A helical glutamate lies at the centre of this site on the immunity repressor from Caudoviricetes, offering both its carboxylate and its backbone to a nanobody. Charged and polar helix residues surround it, and a short serine, valine and proline loop follows nearby.

Target: MHETLISVMQRNNEVPQPWHKAMLKQGLTNPRTGEPSYNALAKEAGLHTTTVVRLITGRADPRLVERQTLERVAEALSVPLKKVTEWLGESWDATAPPYTPPTGSEVLTSRQRKVLDDLIRTFISDVKYGPGNEESNPRLT

Starting nanobody: QLQLVESGGGLVQAGGSMRLSCAASRNIEYFRMGWHRQAPGKQRELVAKIGRYSISYADSVKGRFTISRDNTKNTVYLQMNSLKVEDTAVYYCAAFDSETGDEYWGQGTQVTVSS

The predicted pose of the binder on its target:
Amino acid sequence: MHETLISVMQRNNEVPQPWHKAMLKQGLTNPRTGEPSYNALAKEAGLHTTTVVRLITGRADPRLVERQTLERVAEALSVPLKKVTEWLGESWDATAPPYTPPTGSEVLTSRQRKVLDDLIRTFISDVKYGPGNEESNPRLT
Amino acid sequence: QLQLVESGGGLVQAGGSMRLSCAASRNIEYFRMGWHRQAPGKQRELVAKIGRYSISYADSVKGRFTISRDNTKNTVYLQMNSLKVEDTAVYYCAAFDSETGDEYWGQGTQVTVSS
Repeated sequence: MHETLISVMQRNNEVPQPWHKAMLKQGLTNPRTGEPSYNALAKEAGLHTTTVVRLITGRADPRLVERQTLERVAEALSVPLKKVTEWLGESWDATAPPYTPPTGSEVLTSRQRKVLDDLIRTFISDVKYGPGNEESNPRLT
Repeated sequence: QLQLVESGGGLVQAGGSMRLSCAASRNIEYFRMGWHRQAPGKQRELVAKIGRYSISYADSVKGRFTISRDNTKNTVYLQMNSLKVEDTAVYYCAAFDSETGDEYWGQGTQVTVSS
């Protein structure tokens, strides 16, 4: 149990297939690790990194994604628009709810909430930028 | 159904400049256009690309090369400044149609940078 948190942080930075292969082919990678980078794809496509993460991790409903967003991703990856749409449909999980704090969280103190927020921001940064790449993350100090 | 013809290549001294042109047989507004190069005995590599939404460059040419397009002339340009001997290659124009996945290639133009 003690090492579960560290394992989660180390494992959550991998981009899933088929996106992983497409991003490698286009060189959309973290310069320190050589692994695919959501931030690199976002910069290439002219999108916010959060938008890219939501698309690829199945948190964006494909029916609600603007056509221009799909076109930007297709152009950046050198993949036909039809294929981008298919990949989004395969990763979409309509049954997964957005993250909300556990029931009972309202009893937490301001200090406790700050610690949790800082940890959550660390996880978000690892997903977007990869662990330990603090210089490329605009939110880290 | 898209034809691409490169021009502007030749011999240039290191530190010099050169502009390549790529004339397309029809409107290129909706294509992602690009320049690639292949040195003898090496794999072809991307140099620069310009699409509807973005421009990007290989790290080896950033700050030295500029891609641009003139849709009224159906032409794409590569302005190459501060040329190095390692920039010597055949340069190819390419077009990608993100709707269909089709790729189109020119025949290439030789660029030779002498020391």

The structures and effects described here are a model's predictions, plausible but untested by experiment. Numbering is sequential along each chain and follows no antibody scheme.

At the start, the central glutamate, Glu75, meets binder Arg32 from CDR1 and Arg52 and Tyr53 from CDR2. Binder Lys49, Ser54 and Ser56 gather around target Glu44, while CDR3 runs along the target's loop towards Leu81.

The first variant changes binder tyrosine 53 to phenylalanine, and the predicted effect is neutral. The ring still rests against target Gln68, Glu71 and Arg72 and adds packing with Glu75, so the lost hydrogen bond to Glu71 appears dispensable. The starting design remains the running best.

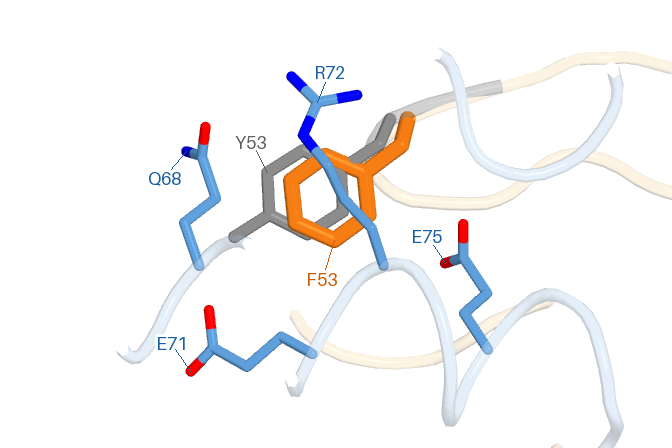
Tyrosine 53 (gray) to phenylalanine (orange), with target Gln68, Glu71, Arg72 and Glu75 in blue. The close-ups each come from a single predicted structure, whose polar contacts are dashed; some don't hold up in repeat predictions, and the text doesn't count them.

Mutating glycine 51 to arginine in CDR2 makes predicted affinity far lower. The glycine only grazes target Glu75, and there may be no room for a long side chain. The variant has no reliably modelled pose, so its contacts cannot be read.

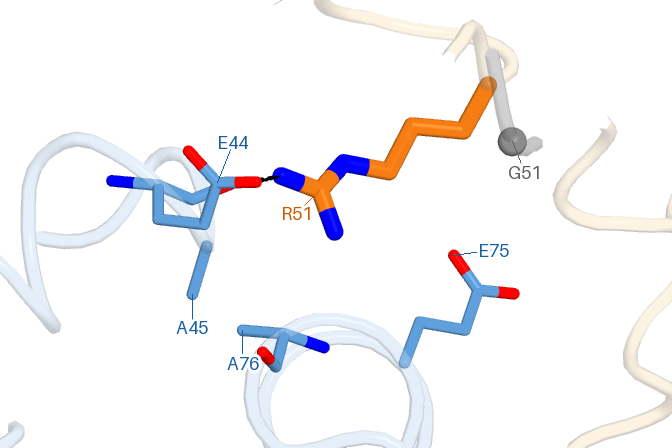
Glycine 51 to arginine, with target Glu44, Ala45, Glu75 and Ala76.

Serine 98 to isoleucine, in CDR3, gives a variant predicted to bind better. The main-chain hydrogen bond with target Leu81 persists, and the branched side chain now lies against target Glu71, probably covering the nonpolar stem of that acid. Elsewhere, binder Lys49 gains a hydrogen bond to target Gln26, and binder Tyr53 and Ser54 add contacts with Glu75. This becomes the running best.

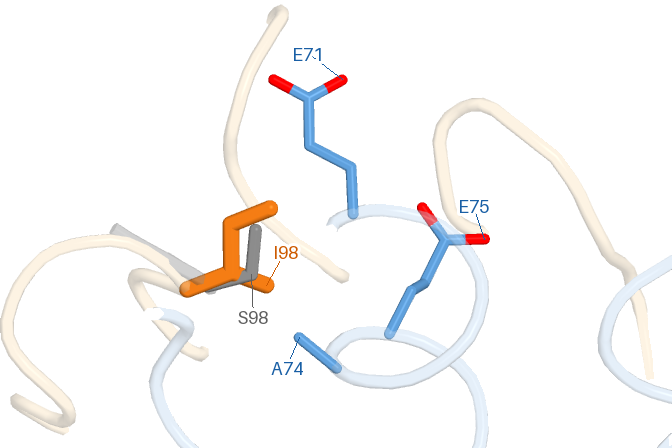
Serine 98 to isoleucine, with target Glu71, Ala74 and Glu75.

For phenylalanine 96 to tyrosine, also in CDR3, the predicted effect is strongly negative. Phenylalanine sits against target Ser78, Val79 and Pro80, whereas tyrosine only brushes them, which suggests that the fit cannot accommodate a hydroxyl. Hydrogen bonds from binder Lys49 to target Gln26 and from binder Ser56 to target Glu44 also disappear.

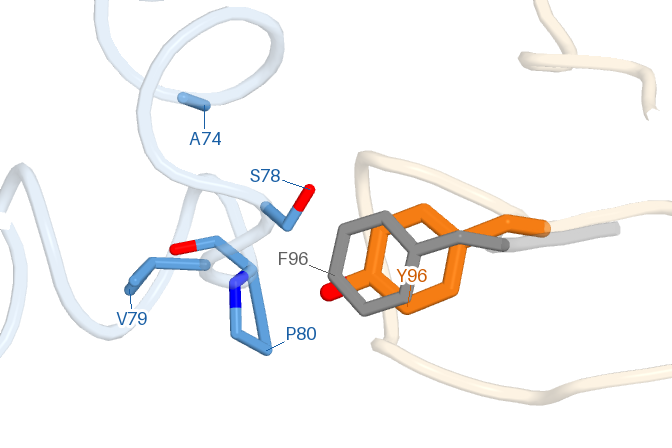
Phenylalanine 96 to tyrosine, with target Ala74, Ser78, Val79 and Pro80.

With glutamate 99 to tyrosine in CDR3, predicted affinity is higher. The glutamate forms a salt bridge with target Arg67 but lies close to the like charge of Glu71. Tyrosine gives up the bridge, hydrogen-bonds to Glu71 and packs against both Glu71 and Leu81, apparently turning a repulsive neighbour into a partner. Binder Lys49 also reaches the backbone of target Ala76, and binder Ile98 meets target Ala74. The running best now carries Ile98 and Tyr99.

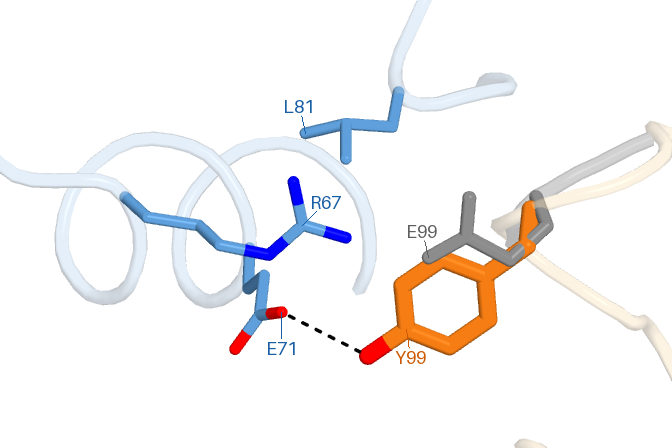
Glutamate 99 to tyrosine, with target Arg67, Glu71 and Leu81.

The variant with lysine 49 to aspartate in CDR2 is predicted to bind far worse. Lysine makes a salt bridge with target Glu44 and hydrogen bonds to Gln26 and the Ala76 backbone. Aspartate, shorter and probably repelled by Glu44, finds no lasting partner. The nanobody shifts on the target, and its Arg32 and Ser56 lose contacts too.

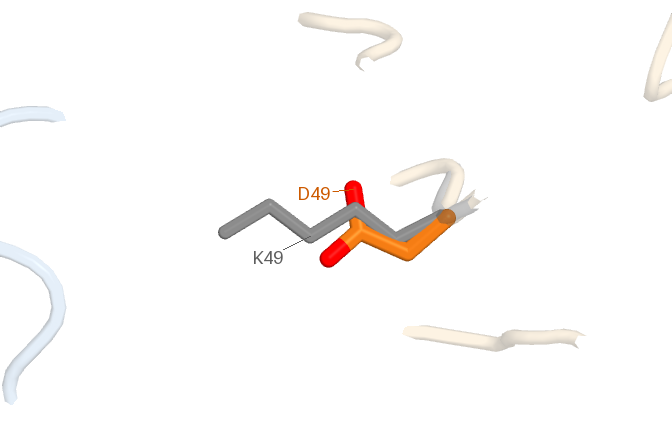
Lysine 49 to aspartate, with the old binder laid onto the new pose and no target residue near enough to draw.

Tyrosine 99 to leucine has a negative predicted effect. Leucine keeps the packing against target Leu81 but neither covers Glu71 nor bonds to it, so hydrophobic contact with Leu81 seems to be only part of what tyrosine supplies.

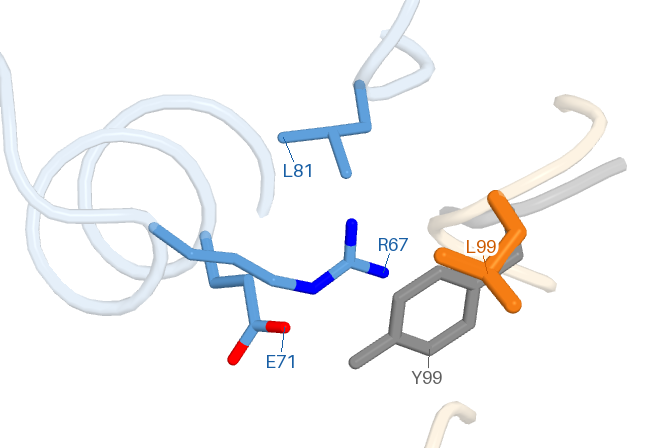
Tyrosine 99 to leucine, with target Arg67, Glu71 and Leu81.

Changing arginine 32 to lysine leaves predicted affinity about the same. Lysine preserves the packing against target Glu75 and the hydrogen bond to Ser78, and adds a bond to the Glu75 backbone, while binder Lys49 loses its bond to target Ala76. The guanidinium group seems unnecessary, though the running best keeps Arg32.

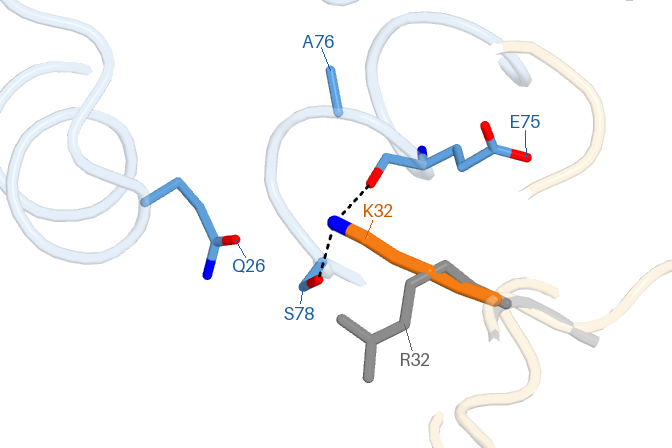
Arginine 32 to lysine, with target Gln26, Glu75, Ala76 and Ser78.

A variant carrying tyrosine 99 to arginine is predicted to bind worse. A cation might be expected to pair with target Glu71, but arginine loses tyrosine's contacts there and merely skims Pro80, Leu81 and Lys82. The nearby positive charge of target Arg67 may discourage the pairing.

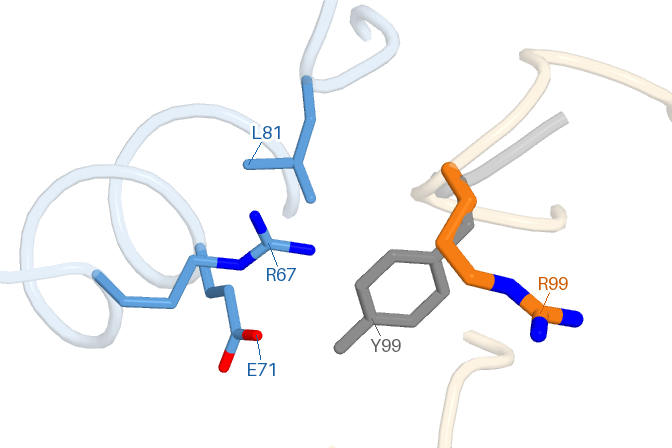
Tyrosine 99 to arginine, with target Arg67, Glu71 and Leu81.

The predicted effect of glycine 51 to asparagine is strongly negative. Unlike glycine, asparagine packs against target Glu75 and hydrogen-bonds to it. However, binder Arg52 loses its backbone bond to Glu75, and binder Lys49 lets go of target Gln26 and Ala76. The new side chain appears to win its contacts by displacing more valuable ones.

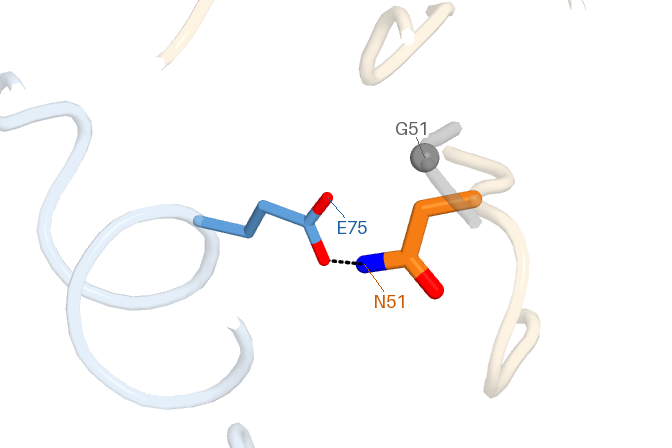
Glycine 51 to asparagine, with target Glu75.

For tyrosine 99 to lysine, predicted affinity is lower. Tyrosine's hold on target Glu71 and Leu81 gives way to a glancing contact with Pro80, and binder Phe96 and Ile98 lose packing with target Pro80 and Ala74, respectively. A flexible cation again seems a poor substitute for the ring.

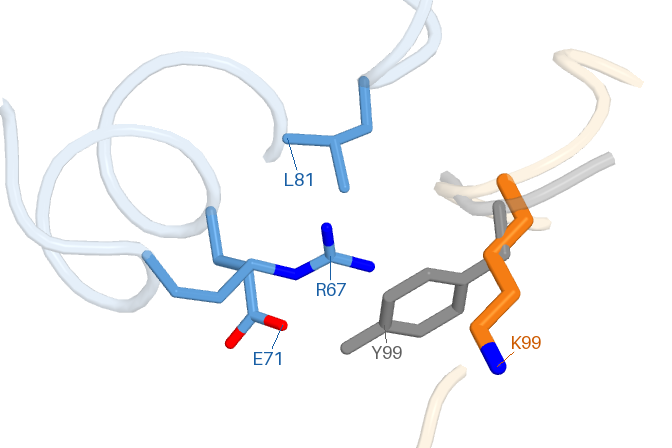
Tyrosine 99 to lysine, with target Arg67, Glu71 and Leu81.

Tyrosine 53 to phenylalanine, now made alongside Ile98 and Tyr99, is predicted to bind about as well as the running best. Packing against target Gln68, Glu71, Arg72 and Glu75 survives. The hydroxyl's bond to Glu71 is lost, as is a bond from binder Ser54 to Glu75, at no evident cost. Tyr53 stays.

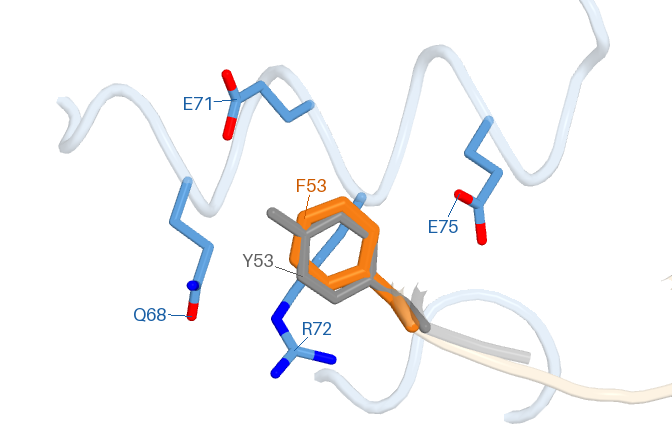
Tyrosine 53 to phenylalanine, with target Gln68, Glu71, Arg72 and Glu75.

Mutation of glycine 51 to histidine gives much lower predicted affinity. The imidazole presses against target Glu75, and the backbones of binder Tyr53 and Ser54 lose their hydrogen bonds to that residue. As with asparagine, added bulk seems to keep the CDR2 main chain from its partner.

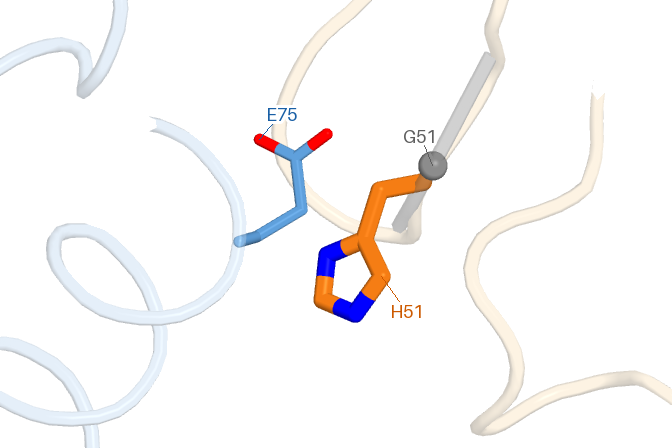
Glycine 51 to histidine, with target Glu75.

With tyrosine 53 to asparagine, the nanobody is predicted to bind far worse. Asparagine hydrogen-bonds to target Gln68 and still touches Arg72, but no longer covers Glu71 or Glu75. Its backbone bond moves from Glu75 to Arg72, and binder Ser54 loses its own backbone bond to Glu75. Since phenylalanine is tolerated, the broad aromatic face is probably what matters.

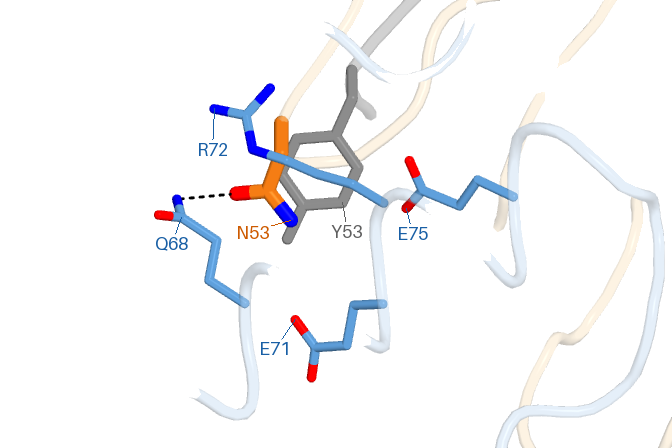
Tyrosine 53 to asparagine, with target Gln68, Glu71, Arg72 and Glu75.

Glycine 101 to phenylalanine, in CDR3, has a strongly negative predicted effect. Glycine lies just within reach of target Pro80. The ring could collide there or reshape the binder's loop, but without a dependable pose for the variant the cause remains uncertain.

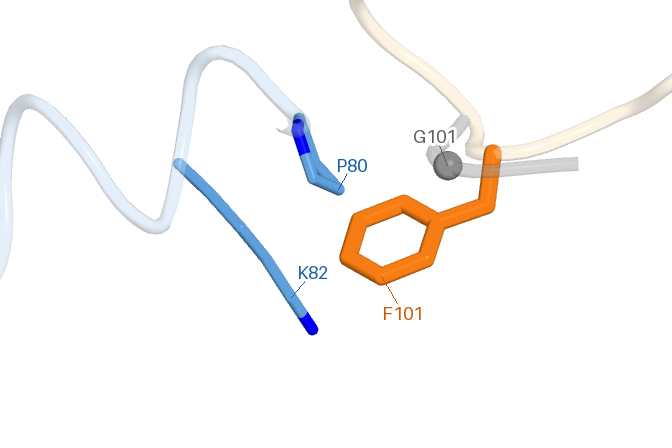
Glycine 101 to phenylalanine, with target Pro80 and Lys82.

When the mutation is tyrosine 99 to valine, predicted affinity is lower. Valine makes only faint contact with target Pro80 and Leu81, and is probably too short to span Glu71 and Leu81 as tyrosine does. As in the other replacements of Tyr99, binder Lys49 and Ile98 lose their contacts with target Ala76 and Ala74.

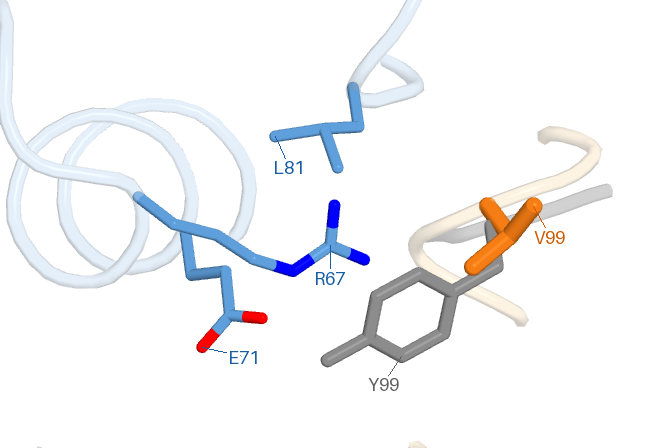
Tyrosine 99 to valine, with target Arg67, Glu71 and Leu81.

For arginine 32 to glutamine, the predicted effect is positive. Glutamine keeps the hydrogen bond to target Ser78 and trades packing against Glu75 for a bond to its backbone. Lysine makes that bond too without benefit, so the gain may instead reflect a shorter, uncharged side chain. Binder Lys49 also rearranges, bonding to target Ser78 and leaving its salt bridge with Glu44. This variant becomes the running best.

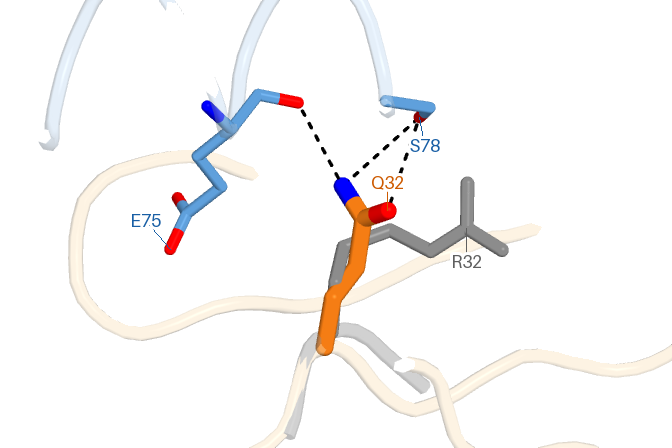
Arginine 32 to glutamine, with target Glu75 and Ser78.

The best design overall combines serine 98 to isoleucine, glutamate 99 to tyrosine and arginine 32 to glutamine. It is predicted to bind far better than the start, through a confidently modelled interface.

Final nanobody: QLQLVESGGGLVQAGGSMRLSCAASRNIEYFQMGWHRQAPGKQRELVAKIGRYSISYADSVKGRFTISRDNTKNTVYLQMNSLKVEDTAVYYCAAFDIYTGDEYWGQGTQVTVSS

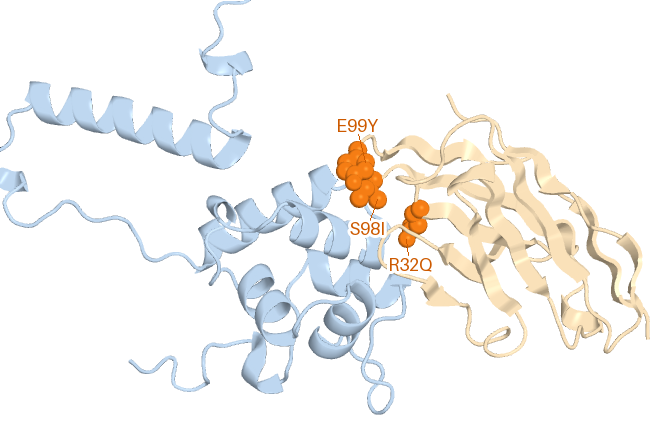
The final complex, with the target in pale blue, the binder in pale orange and its changed side chains Gln32, Ile98 and Tyr99 as orange spheres.

The predictions favor a binder that holds target Glu75 with the CDR2 backbone and covers the surrounding surface with well-fitted side chains. That means an aromatic ring at binder position 53, with or without a hydroxyl, and phenylalanine at 96 against the target's Ser78 to Pro80 loop. Around target Glu71 and Leu81, they favor isoleucine at 98 and tyrosine at 99, which can both pack and donate a hydrogen bond. The polar contacts are best served by a neutral amide at binder position 32 and lysine at 49. The predictions disfavor an acid at 49 or 99, aliphatic or basic replacements for Tyr99, a hydroxyl on the ring at 96, a small polar residue at 53, and added bulk in place of the binder's Gly51 or Gly101.